# Fitting a helical minibinder to a CYTH domain

How does a small protein grip a surface that is part grease and part charge? Our target, a CYTH domain-containing protein from Bacillaceae, sets aromatic and aliphatic side chains beside lysines, arginines and glutamates. A binder has to cover nonpolar surface without stranding those charges away from water.

Here is the target: MAKEIEYEAKSMLSEAAYRQLTEKFGTKAEKQQNDYYDTADFTLKSAGAALRVRRKKGSSVFTLKAPANGGLLETHQPLTKSDEQLLLSGALPEGEVQSAIKELIGTIPTIRHFGSLTTYRMEVPYKGGVLCLDHSVYAGTEDYEIEYEGQSLEHAESILTQLLAEADVPFVPAKNKVARFYEQATP

And here is our 94-residue starting binder: MSESERERRERLEEFFDEAIGLAMRLQAKDPELARELVAELQRHRAQLTPRQRRQVDGIGAFLEARRGGAPPEELAMLWLMLFDDDDRDDRRRR

Structure prediction before any mutation:
């Protein structure tokens, strides 16, 4: 697969700015929910892996992300309704994710839900790129972001800067969600 | 920007992507070496893309939470958020 260069600019938004901009563009935001699973002892995390169900628009996809040569290997498995019932009981549904977990840790474990991240995203084609307005809810907190993916880094930064200036919204460089969560969470 | 400069920047971006990937793989086996690699990446911050800077900051925050003795549930949540630190980017890439 050819490497694709990402050219994006991001800013944090206040809630008021998010509402102003979403009203301006008027497109429906789509909900995406990530539900996170591991064993009671967090064995998958200890192996450097991550397991989730991503739910959007009536579909549910089970994903294992695990270390492999040169990066992370993603194993995807669409879930049926019966698969969802198995997950509620703590059992891994049969399929590629179950097989990958067995390969990774040597057994097929019981798993449980331990956390969620929900994003409401409005995507708008805009000036030769894509504008994204996100409202994220996670770990007892929430925040708002605007992102523009453009044709070059200069293009992305120019378009986002101009858009925010025209809307009288300050440009606030985005921090990583992990960093934001850690700063708010009291260890 | 000239063709030669563009090619050089692309090679640097690829190099830093490899180093970021290495830091993520090292955290389980050798967290102190992972921390040293993150520190080295931070010394080159001006040469990182905004996406790479966010990735390095995220790995750094996870490693500090781990060093600080964060509960296993919190570390697992932070670890998963590191993989999904930007749902927008995840949707656009394979």
């Amino acid at each position: 697969m050819a490497k694709e260069i990402e050219y994006e600019a991001k800013s944090m938004l206040s809630e008021a700015a998010y509402r102003q901009l979403t009203e301006k563009f008027g497109t429906k935001a789509e909900k995406q929910q990530n539900d996170y699973y591991d064993t009671a002892d967090f064995t998958l995390k200890s192996a450097g892996a991550a397991l989730r169900v991503r739910r959007k628009k009536g579909s549910s996809v089970f994903t294992l992300k695990a270390p492999a040569n040169g990066g992370l290997l993603e194993t995807h498995q669409p879930l049926t309704k019966s698969d969802e019932q198995l997950l509620l009981s703590g059992a891994l549904p049969e399929g590629e994710v179950q097989s990958a977990i067995k390969e990774l840790i040597g057994t097929i474990p019981t798993i449980r839900h331990f956390g969620s991240l929900t994003t409401y995203r409005m995507e708008v084609p805009y000036k030769g790129g894509v504008l994204c307005l996100d409202h994220s809810v996670y770990a007892g907190t929430e925040d708002y972001e605007i992102e523009y993916e453009g044709q070059s880094l200069e293009h992305a930064e120019s378009i986002l800067t101009q858009l925010l200036a025209e809307a009288d919204v300050p440009f606030v460089p985005a921090k990583n969600k992990v960093a934001r969560f850690y700063e708010q969470a009291t260890p | 920007m000239s063709e030669s400069e563009r090619e050089r920047r692309e090679r640097l971006e690829e190099f830093f992507d490899e180093a970021i990937g290495l830091a993520m793989r090292l955290q389980a086996k050798d967290p102190e070496l992972a921390r040293e690699l993150v520190a080295e990446l931070q010394r080159h911050r001006a040469q990182l893309t905004p996406r790479q800077r966010r990735q390095v900051d995220g790995i750094g925050a996870f490693l500090e939470a781990r060093r600080g003795g964060a509960p296993p549930e919190e570390l697992a949540m932070l670890w998963l958020m590191l993989f999904d630190d930007d749902d927008r980017d995840d949707r656009r890439r394979r």

Every structure and outcome here is a computed prediction; nothing about binding is measured. We compare each candidate with the baseline, the best design so far. Changes are always in the binder.

## 1. Positions 18 and 93

We begin with aspartate in place of Glu18 and alanine in place of Arg93. The glutamate only grazes target Gly70, and the arginine target Glu4 and Glu6.

Predicted binding is essentially unchanged, so the baseline stays. Neither new residue holds a lasting contact, suggesting that these side chains contribute little here.

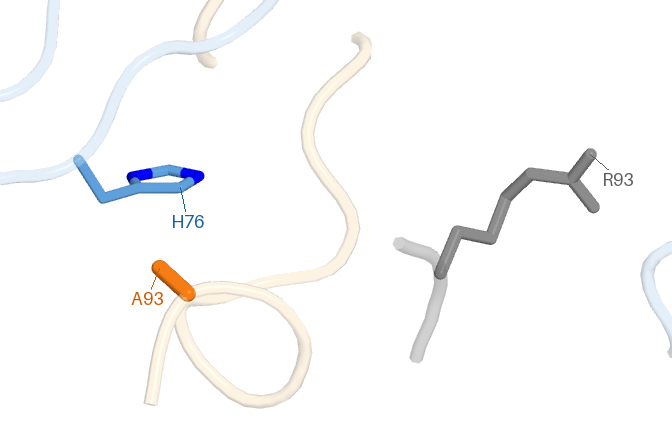
Alanine in place of Arg93 near target His76, with the old side chain gray, the new one orange and the target blue. The close-ups each come from a single predicted structure, whose polar contacts are dashed; only those that persist from model to model count as bonds in the text.

## 2. Positions 76 and 80

In helix 4, we put isoleucine in place of both Ala76 and Leu80. The alanine touches target Phe42, Lys45 and Phe114; the leucine touches target Tyr36, Ala50 and Phe114.

This candidate ranks better and becomes the baseline. The binder shifts, with Ile76 against target Phe42 and Phe114, and Ile80 against target Tyr36, Phe114 and Gly115. Binder Gln27 also gains a hydrogen bond to the backbone of target Lys45. Branched hydrocarbons plausibly suit this aromatic patch, though we cannot credit either change alone.

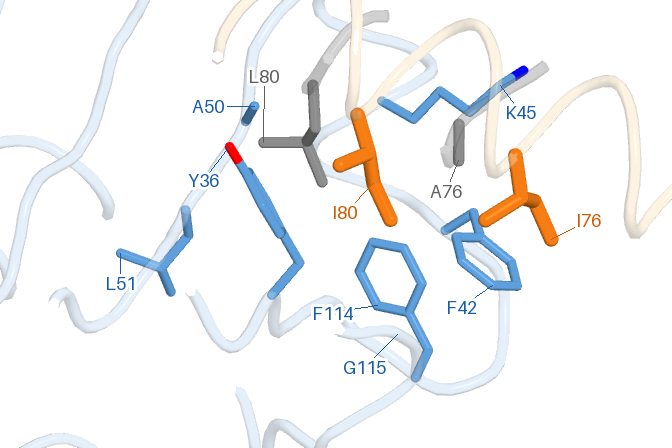
Isoleucines in place of Ala76 and Leu80, with target Tyr36, Phe42 and Phe114.

## 3. Positions 54 and 77

Next comes alanine in place of both Arg54, which brushes target Asn176, and Met77, which rests on target Ala139 and Phe181.

Predicted affinity decreases, and we keep neither. Ala54 makes a backbone hydrogen bond to target Asn176, while Ala77 retains only the Phe181 contact. Lost methionine packing may be the cost, although the arginine could matter too.

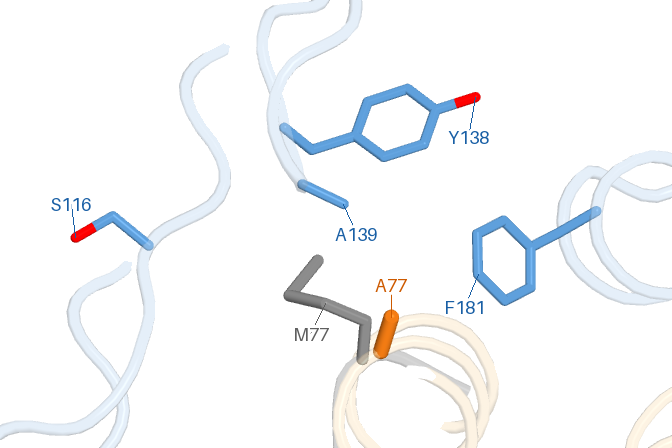
Alanine in place of Met77, with target Tyr138, Ala139 and Phe181.

## 4. Positions 21 and 28

Now consider helix 1, with tyrosine in place of Gly21 and threonine in place of Ala28. The glycine skims target Pro67, and the alanine sits against target Ser46.

The pair ranks worse and is set aside. Tyr21 reaches target Gly71 and Leu72, and Thr28 stays on target Ser46. But the binder moves, losing its Gln27 hydrogen bond, perhaps to accommodate the extra bulk.

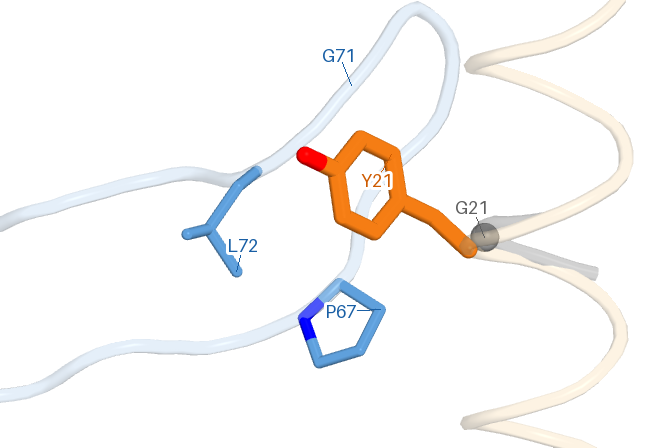
Tyrosine in place of Gly21, with target Pro67, Gly71 and Leu72.

## 5. Positions 24 and 83

Take lysine in place of Met24 and tryptophan in place of Phe83. Both old residues touch target Leu72. The phenylalanine also meets target Ala49, Ala50 and Lys65, with a backbone hydrogen bond to that lysine.

This candidate is predicted to bind more weakly, so the baseline holds. In a shifted pose, Lys24 hardly reaches target Leu72, and Trp83 loses the hydrogen bond and the Ala49 contact. Either a charge on nonpolar surface or an oversized ring could be responsible.

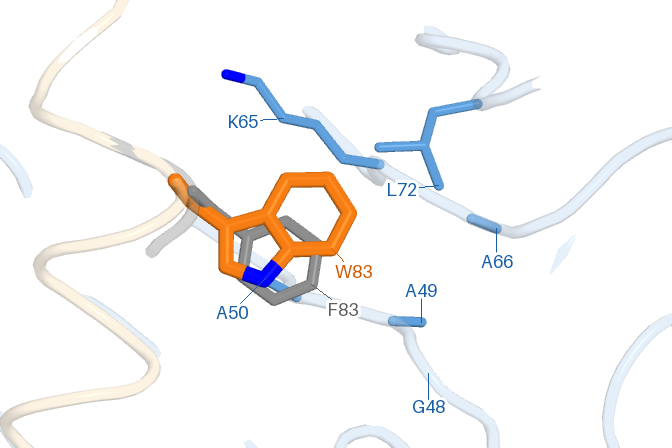
Tryptophan in place of Phe83, with target Ala50, Lys65 and Leu72.

## 6. Positions 62 and 81

Here we have proline in place of Phe62, which leans on target Lys45, and isoleucine in place of Met81, which lies against target Tyr138, Val178 and Phe181.

Predicted binding is sharply reduced, and both are dropped. No reliable pose emerges, so we have no new contacts to read. Proline lacks a backbone amide hydrogen and may disrupt helix 3, but its effect is not isolated.

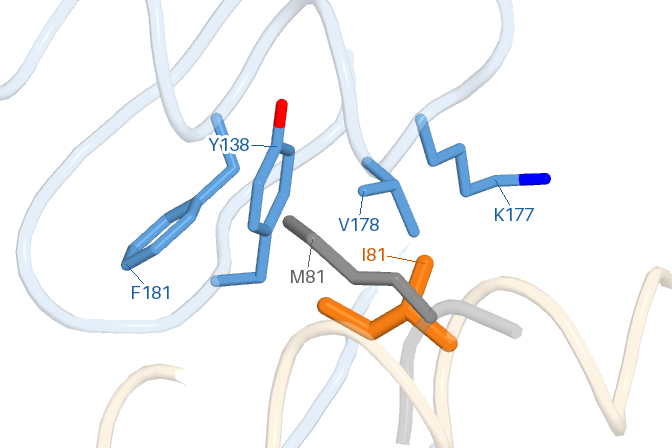
Isoleucine in place of Met81, with target Tyr138, Val178 and Phe181.

## 7. Position 79

What about leucine in place of Trp79? The indole covers target Lys45, Gly48 and Ala49, and donates a hydrogen bond to that alanine's backbone.

The candidate ranks worse, so tryptophan stays. The binder shifts, and Leu79 touches only target Lys45. Leucine offers neither a broad face nor a side-chain donor, which probably explains the loss.

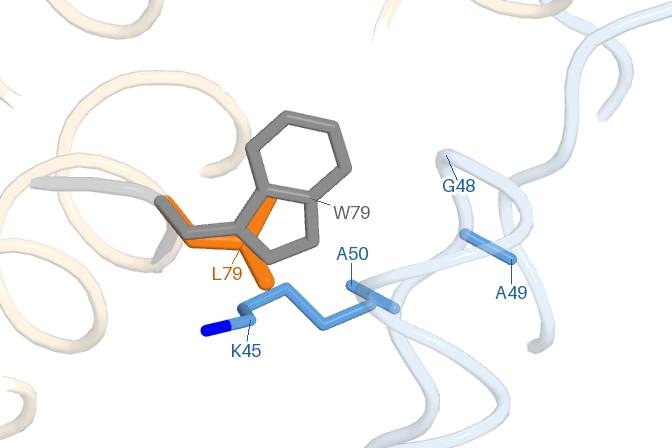
Leucine in place of Trp79, with target Lys45, Gly48 and Ala49.

## 8. Position 65

Our next change is serine in place of Ala65, a helix 3 residue that sits against target Tyr182.

Predicted affinity decreases steeply, and we keep alanine. The binder cannot be placed with confidence, so contacts offer no explanation. Possibly the hydroxyl is costly to bury, or serine weakens the helix.

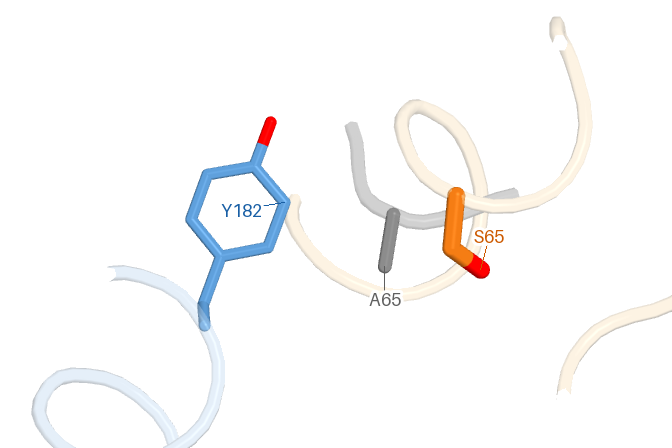
Serine in place of Ala65, with target Tyr182.

## 9. Positions 17 and 74

This candidate carries glutamine in place of Asp17 and tryptophan in place of Glu74. The old contacts are light: aspartate with target Gly70 and Gly71, glutamate with target Phe181 and Ala185.

It ranks far worse, leaving the baseline intact. There is no dependable pose, and such faint original contacts do not explain so large a fall.

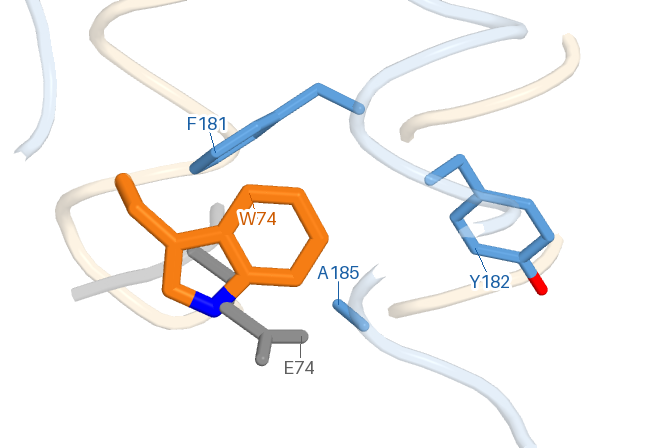
Tryptophan in place of Glu74, with target Phe181, Tyr182 and Ala185.

## 10. Position 78

Now try methionine in place of Leu78, which touches target Phe181 and Tyr182.

Predicted binding is improved, giving us a new baseline. Met78 keeps both aromatic partners and adds target Val178, probably because a longer, flexible chain follows the target helix more closely. Elsewhere, binder Arg54 regains a salt bridge with target Glu8.

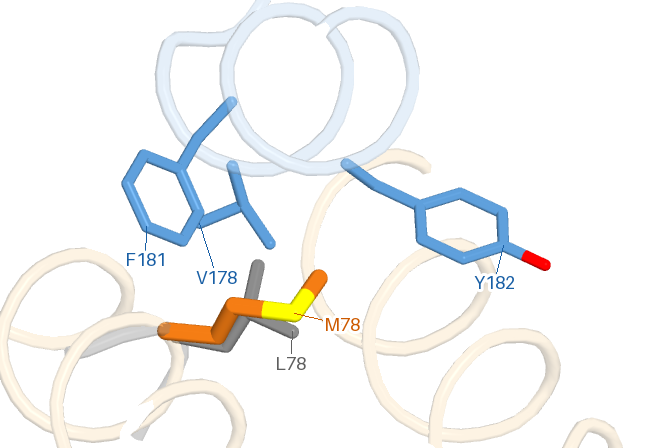
Methionine in place of Leu78, with target Val178, Phe181 and Tyr182.

## 11. Position 80

Two residues along, we put methionine in place of Ile80, currently nestled against target Tyr36, Phe114, Gly115 and Leu117.

The result ranks worse, and isoleucine remains. Met80 holds only target Tyr36, and binder Ile76 loses target Phe114. This patch seems to prefer a compact, branched shape.

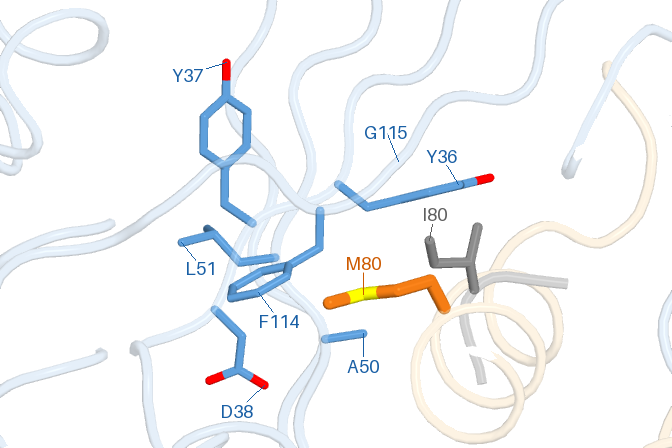
Methionine in place of Ile80, with target Tyr36, Phe114 and Gly115.

## 12. Position 79

We return to leucine in place of Trp79, now beside binder Met78. The tryptophan still covers target Lys45, Gly48 and Ala49 and makes its hydrogen bond.

Predicted binding is greatly reduced, and the change is discarded. Again leucine keeps only target Lys45, pointing to the same missing ring and donor. These local contacts do not tell us why the penalty is larger.

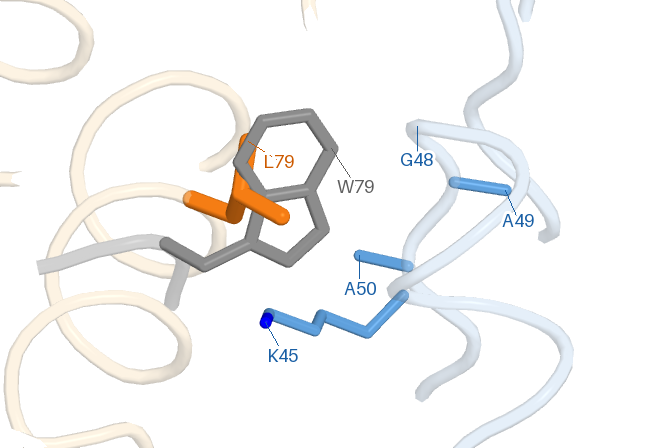
Leucine in place of Trp79, beside target Lys45, Gly48 and Ala49.

## 13. Positions 18 and 21

Back in helix 1, we have alanine in place of both Glu18, now resting on target Gly70, and Gly21, which just reaches target Pro67.

Predicted affinity increases, and both enter the baseline. Ala18 keeps target Gly70, while Ala21 settles against target Pro67 and Gly71. A methyl group may fit where tyrosine is too bulky, and alanine favors helices, but the two changes are not tested separately.

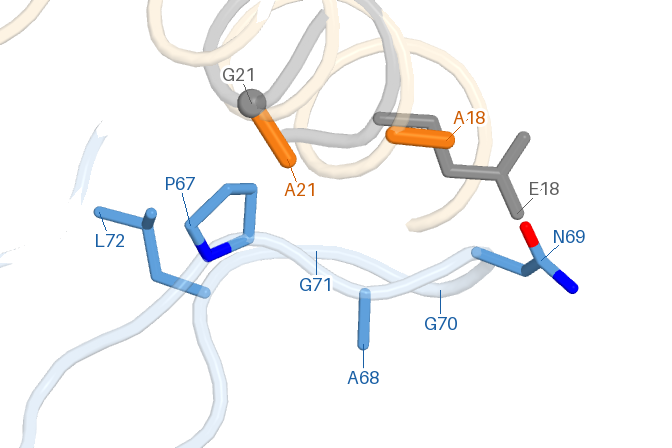
Alanines in place of Glu18 and Gly21, with target Pro67, Gly70 and Gly71.

## 14. Positions 24 and 62

Consider valine in place of Met24, which contacts target Leu72, and glutamine in place of Phe62, which contacts target Lys45.

This pair is predicted to bind far more weakly, and neither is retained. Without a trustworthy pose, we can only suspect lost nonpolar packing at one or both positions.

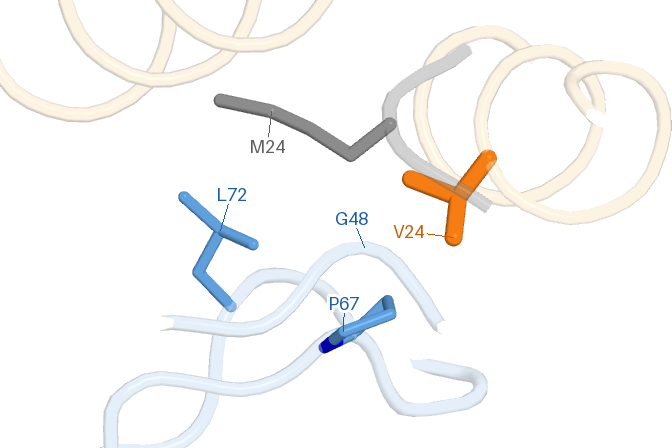
Valine in place of Met24, with target Gly48, Pro67 and Leu72.

## 15. Positions 50 and 82

Here the changes are alanine in place of Pro50, which has no consistent target partner, and isoleucine in place of Leu82, which touches target Val178.

The candidate is predicted to bind more tightly, and we keep both. Ala50 meets target Glu6, and Ile82 stays on target Val178. Binder Arg54 loses its backbone hydrogen bond but escapes the like charge of target Lys10. A more relaxed helix 3 or subtly better packing could account for the gain.

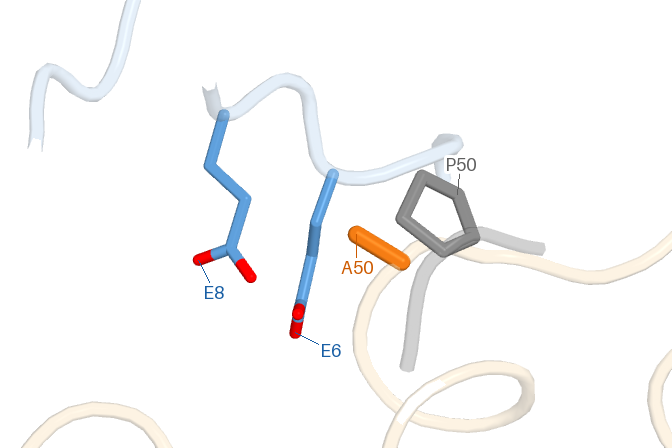
Alanine in place of Pro50, with target Glu6 and Glu8.

## What this target asks of a binder

Candidate 15 is the best overall and ranks far better than the start. It carries forward Ala18, Ala21, Ala50, Ile76, Met78, Ile80 and Ile82.

Its sequence is: MSESERERRERLEEFFDAAIALAMRLQAKDPELARELVAELQRHRAQLTARQRRQVDGIGAFLEARRGGAPPEELIMMWIMIFDDDDRDDRRRR

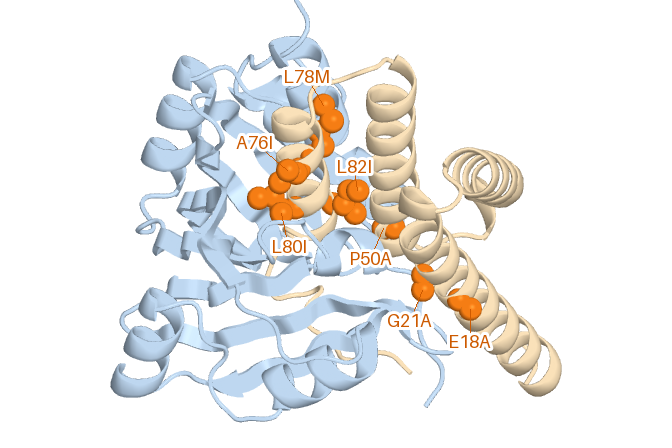
The final complex, with the target pale blue, the binder pale orange and side chains that differ from the start as orange spheres.

The predictions favor a closely fitted, largely nonpolar helix 4. Single changes give the clearest evidence: flexible methionine at 78 against the target helix, tryptophan at 79 bonding to the backbone of target Ala49, and branched isoleucine at 80 against target Tyr36 and Phe114. In helix 3, alanine is favored at 65.

Paired changes suggest, less firmly, isoleucines at 76 and 82, methionines at 24, 77 and 81, phenylalanines at 62 and 83, and small alanines at 18, 21 and 50. The binder's tail supplies modelled salt bridges, including Asp84 to target Lys177 and Arg88 to target glutamates, though no candidate changes those two positions.

Above all, the predictions argue against shrinking Trp79 to leucine or adding a hydroxyl at 65. They also disfavor methionine at 80, and suggest caution with bulky rings at 21 and 74 and with replacing Met24 or Phe62.